Interviewer: What surface does this nanobody cover on the bacterial tRNA methyltransferase TrmO?

The target sequence is: MQPPLTIIGIIHSELKKLEDCPRQEDEEAPEASLTILPAFRAGIKDITAGDELLLFSWLHKADRQTLSTRPRNNPNKSLTGVFSTRSPNRPNPIGLHRVSVRSVSDTGVINVSGLEVLNQTPLIDIKSVSNK

The starting nanobody is: QVQLQESGGGLVQAGGSLRLSCAASRSIDDFVDMNWYRQPPGMQRELVATIIPDGKTFYADSVKGRFTISRDRARNTVYLQMNSLKPEDTGVYYCNALDVLPGRIELYQYWGQGTQVTVSS

The two are predicted to dock like this:
Amino acid sequence: MQPPLTIIGIIHSELKKLEDCPRQEDEEAPEASLTILPAFRAGIKDITAGDELLLFSWLHKADRQTLSTRPRNNPNKSLTGVFSTRSPNRPNPIGLHRVSVRSVSDTGVINVSGLEVLNQTPLIDIKSVSNK
Amino acid sequence: QVQLQESGGGLVQAGGSLRLSCAASRSIDDFVDMNWYRQPPGMQRELVATIIPDGKTFYADSVKGRFTISRDRARNTVYLQMNSLKPEDTGVYYCNALDVLPGRIELYQYWGQGTQVTVSS
Repeated sequence: MQPPLTIIGIIHSELKKLEDCPRQEDEEAPEASLTILPAFRAGIKDITAGDELLLFSWLHKADRQTLSTRPRNNPNKSLTGVFSTRSPNRPNPIGLHRVSVRSVSDTGVINVSGLEVLNQTPLIDIKSVSNK
Repeated sequence: QVQLQESGGGLVQAGGSLRLSCAASRSIDDFVDMNWYRQPPGMQRELVATIIPDGKTFYADSVKGRFTISRDRARNTVYLQMNSLKPEDTGVYYCNALDVLPGRIELYQYWGQGTQVTVSS
């Protein structure tokens, strides 16, 4: 028996490939759009601009057979078990992202900043960051 | 089952324009997004343009400023207006719709048959 997992939306962005680039002092955080499926739109009714959210993505292009990885700079003994890393290649490739809400449309699109994921990455959950 | 039918391809001189159409057999409001892809000769299929439910659009860098994706909801049709065409825009253009079924983690993609665009010097 496998617990069911439901995609609730799709992440749209300009990013086709993630790169490690030094940030300029004034560089803005990357923007993305979360397209929430109609069936789940009621769940976002209280999300507004200025909110911070935790997003759970499904990194659908990941190698799910990976149980060990090695850092690029470690020549000989860097083979590390995947659960001691943040590697996207893992049995359940769930990404965790903290984002800021810029706007919410009446068609279920949440525009966010601070998200660096590939275009068309599935969104599987959203949680509040509020600590009140 | 969803059916997508492209039309409007053809032969055009560099600098010219074409408008592609994609008629859907179902309401286009039912999909996560609608897309145009292209496959240049001898190369892999690549994403060209996307339109999402609020009307926001996204473009490949190579076509930004020259191509415009749009839709007509009443006719269940998506368009790609292609201006200032270059020889490197040559390829088969595919309409694509992305969908997700409840309780599944798999993305469903529906594809049209493609329409040939050839841009000559």

Designer: It covers strands and adjoining loops, with hydrophobic residues such as Ile7, Ile10, Trp58 and Val109 alongside polar His12, Ser33 and Gln120. Numbering runs sequentially along each chain, without an antibody scheme. All structures and outcomes here are computed, and none is confirmed by experiment.

Interviewer: What does I52S do in CDR2?

Designer: Predicted affinity falls. The binder's Ile52 rests against target His12 and Val109, and small, polar serine probably cannot replace that packing. This design yields no reliable pose, so its contacts are unknown.

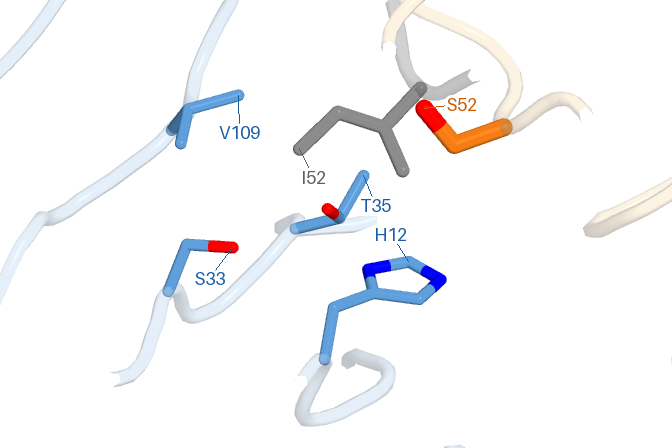
The I52S swap, with the old side chain gray, the new one orange, and target His12, Ser33, Thr35 and Val109 blue. Only one of the repeated predictions is pictured each time, with dashes for its possible hydrogen bonds; the text goes by what most predictions agree on, which may be fewer bonds.

Interviewer: And D33E in CDR1 with G103P in CDR3?

Designer: The pair is predicted to impair binding severely. In the parent sequence, Asp33 hydrogen-bonds to target His12 and Gln120, while Gly103 grazes target Leu5 and Thr6. Glutamate adds length and proline restricts the backbone, but the new binder cannot be placed with confidence, and either swap could be responsible.

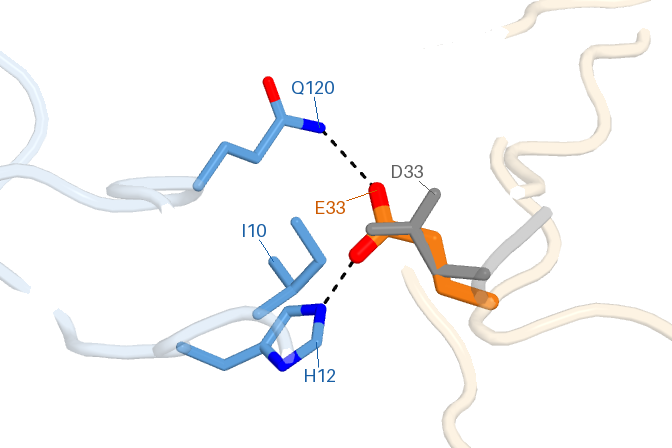
D33E beside target Ile10, His12 and Gln120.

Interviewer: What about N35D in CDR1?

Designer: Predicted affinity holds about level. Asparagine and the similarly shaped aspartate both only brush target Gln120. The parent sequence keeps Asn35.

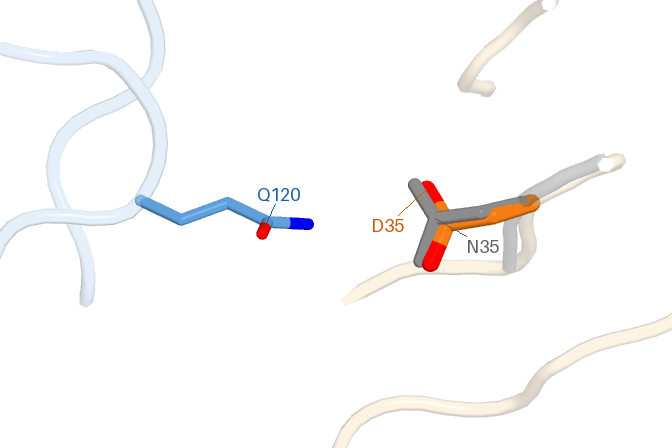
N35D with target Gln120.

Interviewer: How does I105L fare in CDR3?

Designer: It is predicted to improve binding. Isoleucine lies against target Leu5 and Trp58, and leucine keeps both while reaching Ile7. Branching farther from the backbone may suit this hydrophobic patch better. Leu105 joins the parent sequence.

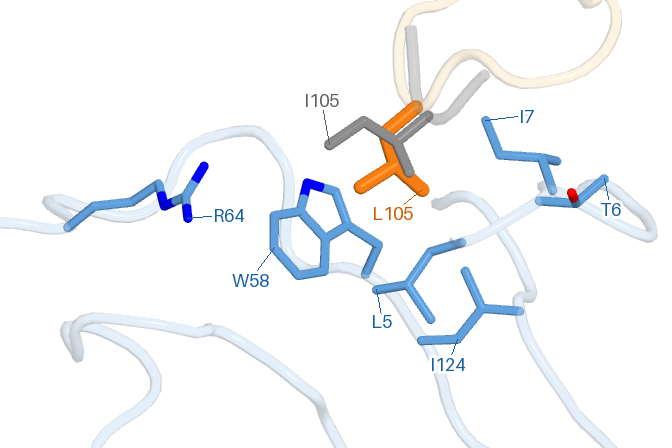
I105L among target residues including Leu5, Ile7 and Trp58.

Interviewer: What happens with I52R?

Designer: Predicted affinity falls, so Ile52 stays. Arginine hydrogen-bonds to target His12 and Ser33 but gives up Val109. Nearby, the binder's Pro53, Asp54 and Lys56 lose contacts with target Val109, Thr107 and Ser33, respectively. The long, charged side chain seems to unsettle CDR2.

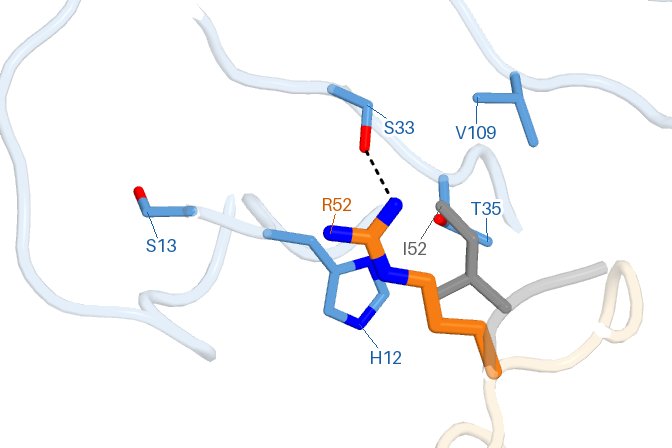
I52R near target His12, Ser33 and Val109.

Interviewer: And N35T?

Designer: This swap is predicted to impair binding and is dropped. Threonine skims target Gln120 just as asparagine does, so the contacts do not explain the loss.

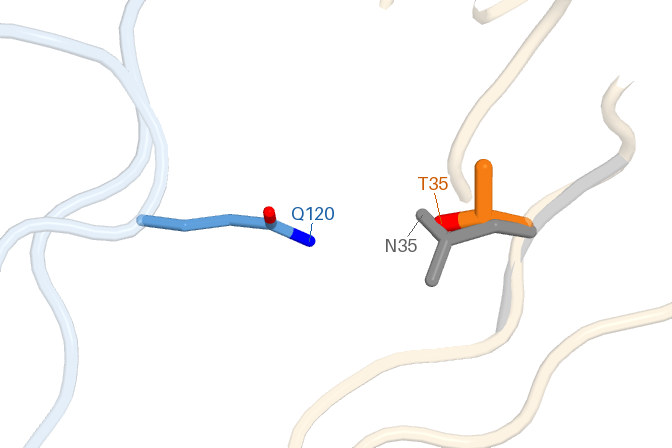
N35T alongside target Gln120.

Interviewer: What of F58R in CDR2 with Q109H in CDR3?

Designer: Predicted affinity rises, and both swaps carry forward. Arg58 keeps phenylalanine's contacts with target His12 and Ser13, reaches Leu15 and hydrogen-bonds to Ser33. Its long stem and polar tip plausibly suit this mixed surface. However, binder Lys56 loses its hydrogen bonds to target Ser33 and Asn111, and binder Lys64 its salt bridge to Glu14. The binder's His109 just grazes target Gln120, where glutamine has no steady contact. Neither swap can be credited alone.

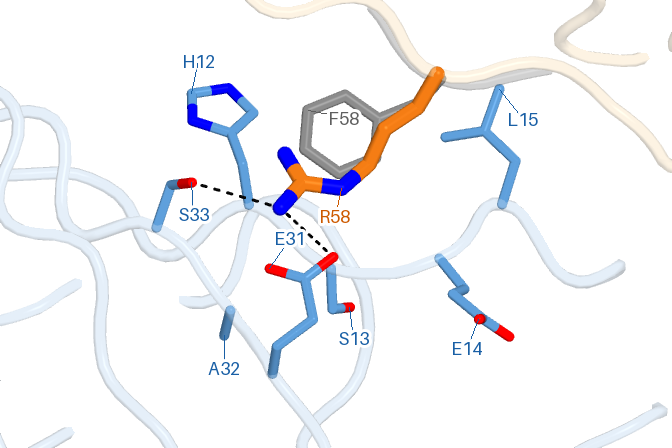
F58R with target His12, Ser13, Leu15 and Ser33.

Interviewer: How about D33E with D54Y in CDR2?

Designer: Predicted affinity falls sharply, and neither is kept. Glu33 still hydrogen-bonds to target His12 and Gln120 but no longer packs against His12. The binder's Asp54 has a backbone hydrogen bond with target Thr107 and touches Val109, whereas tyrosine leans on Pro38, Arg41 and Thr107. The whole pose shifts, perhaps to accommodate the larger side chains.

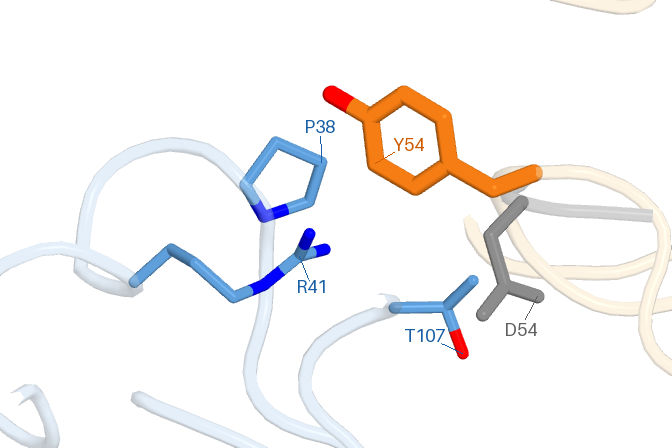
D54Y near target Pro38, Arg41 and Thr107, with the old binder laid onto the new pose.

Interviewer: And D33F by itself?

Designer: It is predicted to impair binding greatly, and no dependable pose emerges. Phenylalanine is bulky and cannot make aspartate's hydrogen bonds to target His12 and Gln120, which likely explains the loss. Asp33 remains.

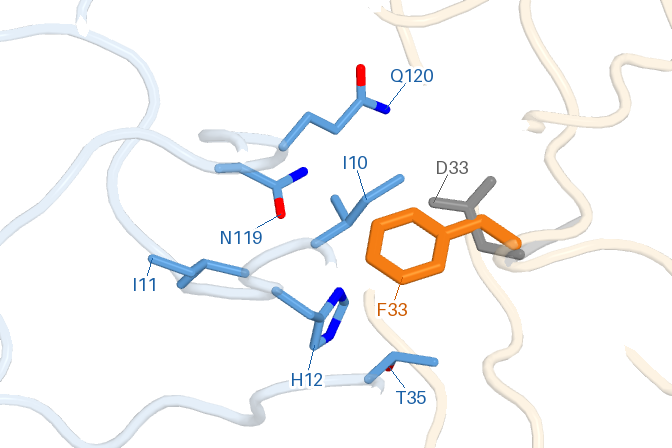
D33F amid target residues including Ile10, His12 and Gln120.

Interviewer: What does L107R do in CDR3?

Designer: Predicted affinity is essentially unchanged. Leucine touches target Pro122. Arginine also reaches Ile10 and His60, hydrogen-bonding to His60 and the backbone of Gln120. The cost of partly burying a charge may cancel those gains. The parent sequence retains Leu107.

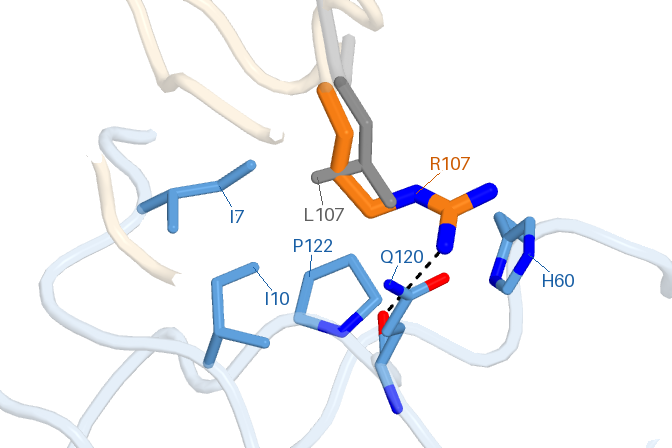
L107R beside target Ile10, His60, Gln120 and Pro122.

Interviewer: And the design with D54R and L107F?

Designer: Predicted affinity falls steeply, so both are discarded. Phe107 adds target Ile7 and Ile10 to the Pro122 contact. Arg54 still touches target Thr107 but loses the backbone hydrogen bond and Val109, while binder Pro53 comes away from target Thr35 and Val109. Disruption of CDR2 is a plausible cause, though the swaps cannot be separated.

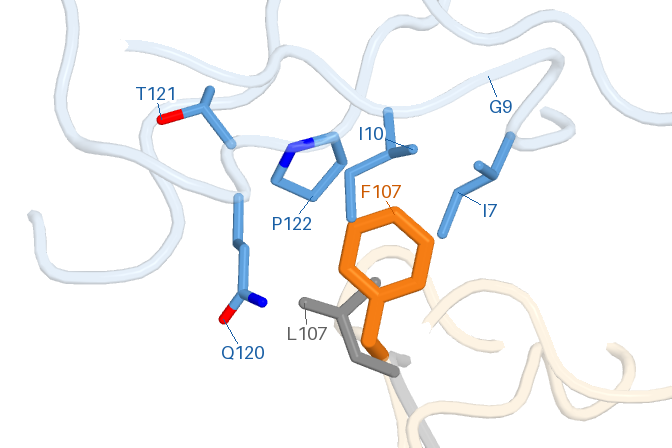
L107F near target Ile7, Ile10 and Pro122.

Interviewer: What about R104T with L107M, both in CDR3?

Designer: Together they are predicted to improve binding, and they enter the parent sequence. Arg104 hardly meets target Ile7, whereas Thr104 forms a backbone-to-backbone hydrogen bond with it. Flexible Met107 extends from target Pro122 to Ile10 and His60, much as arginine does but without a charge. Either swap or both may help, even though binder Asp61 now sits near the like-charged target Glu14.

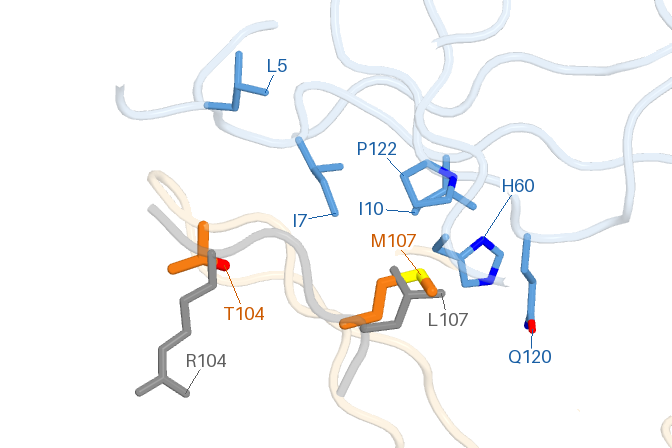
L107M and R104T with target Ile7, Ile10, His60 and Pro122.

Interviewer: How does R58Y compare?

Designer: Predicted affinity falls, and Arg58 stays. Tyrosine preserves the hydrogen bond to target Ser33 but trades Leu15 for Glu14, and it lacks the bond that arginine now makes to the His12 backbone. The Asp61 repulsion disappears, yet that does not compensate. An aromatic ring may follow this surface less well than arginine.

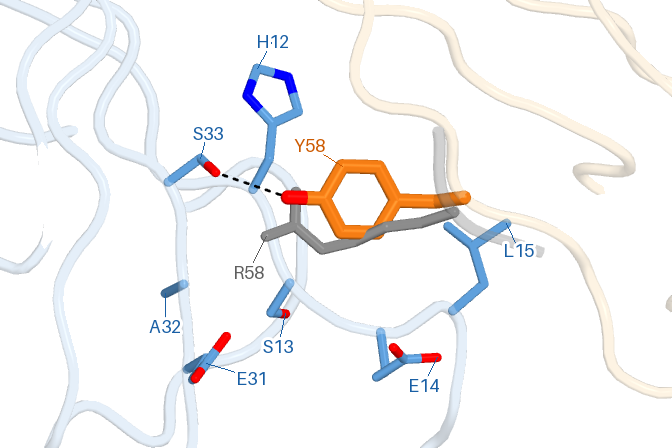
R58Y alongside target His12, Ser13, Glu14, Leu15 and Ser33.

Interviewer: And D54S with E106D in CDR3?

Designer: Predicted affinity scarcely moves, so the parent sequence stands. Ser54 keeps the backbone hydrogen bond with target Thr107 and the Val109 contact, suggesting that compactness matters more than charge here. Either acid at binder position 106 only skims target Ile7. Binder Pro102 gains target Phe40 and the Asp61 repulsion goes, without net benefit.

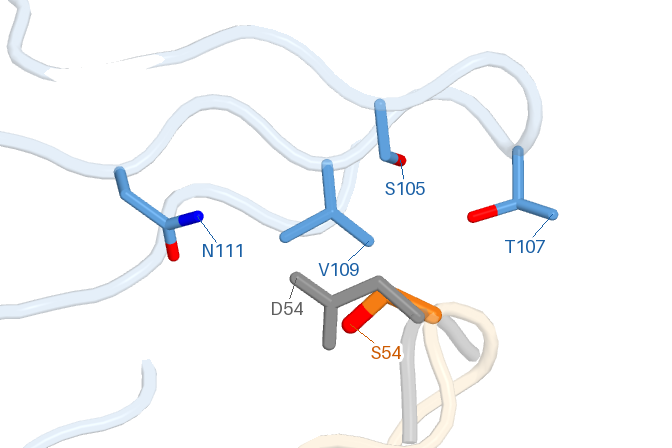
D54S beside target Ser105, Thr107, Val109 and Asn111.

Interviewer: What comes of I52V with H109F?

Designer: This design is predicted to impair binding and is set aside. The shorter valine holds target His12 but loses Val109, while phenylalanine, like histidine, merely brushes target Gln120. The lost packing fits the other results at position 52, though H109F may contribute.

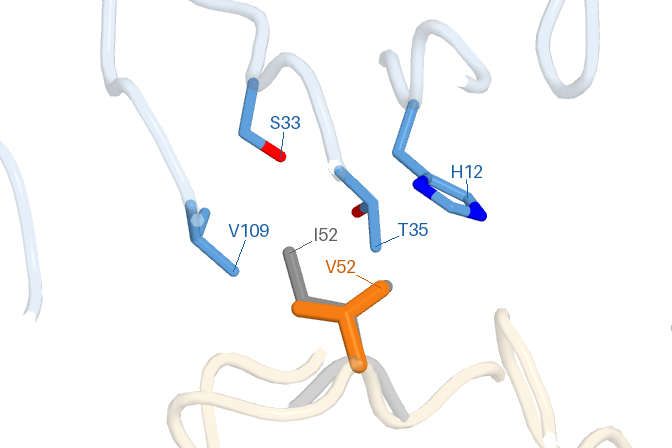
I52V with target His12, Ser33, Thr35 and Val109.

Interviewer: Which design is best overall?

Designer: The one carrying F58R, R104T, I105L, L107M and Q109H. Its predicted affinity is far above that of the start, and its modelled interface is moderately confident. The salt bridge from binder Lys64 to target Glu14 is present again.

Its sequence is: QVQLQESGGGLVQAGGSLRLSCAASRSIDDFVDMNWYRQPPGMQRELVATIIPDGKTRYADSVKGRFTISRDRARNTVYLQMNSLKPEDTGVYYCNALDVLPGTLEMYHYWGQGTQVTVSS

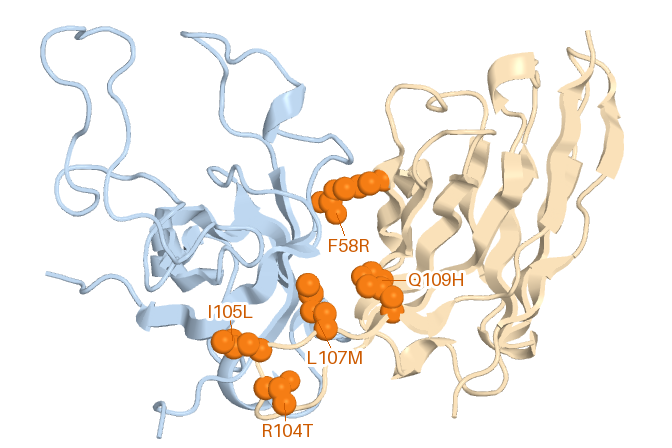
The whole final complex, with the target pale blue, the binder pale orange and side chains that differ from the start as orange spheres.

Interviewer: So what does this target want from a binder?

Designer: The predictions favor a short hydrogen-bonding Asp33 facing target His12 and Gln120, a hydrophobic Ile52 spanning target His12 and Val109, and a long, polar-tipped Arg58 reaching target Ser33 and the His12 backbone. Binder position 54 appears to suit a compact residue.

In CDR3, they favor Leu105 against target Leu5 and Trp58. They also favor, as a pair, Thr104 along the target's Ile7 backbone and Met107 against its Ile10, His60 and Pro122.

They argue against an aromatic at binder position 33, threonine at 35, tyrosine at 58, and shrinking or charging position 52. Glutamate at 33 and bulky residues at 54 also look unfavorable, though they appear only in paired swaps. Extra hydrogen bonds alone, as with arginine at 52 or 107, do not ensure that predicted affinity rises.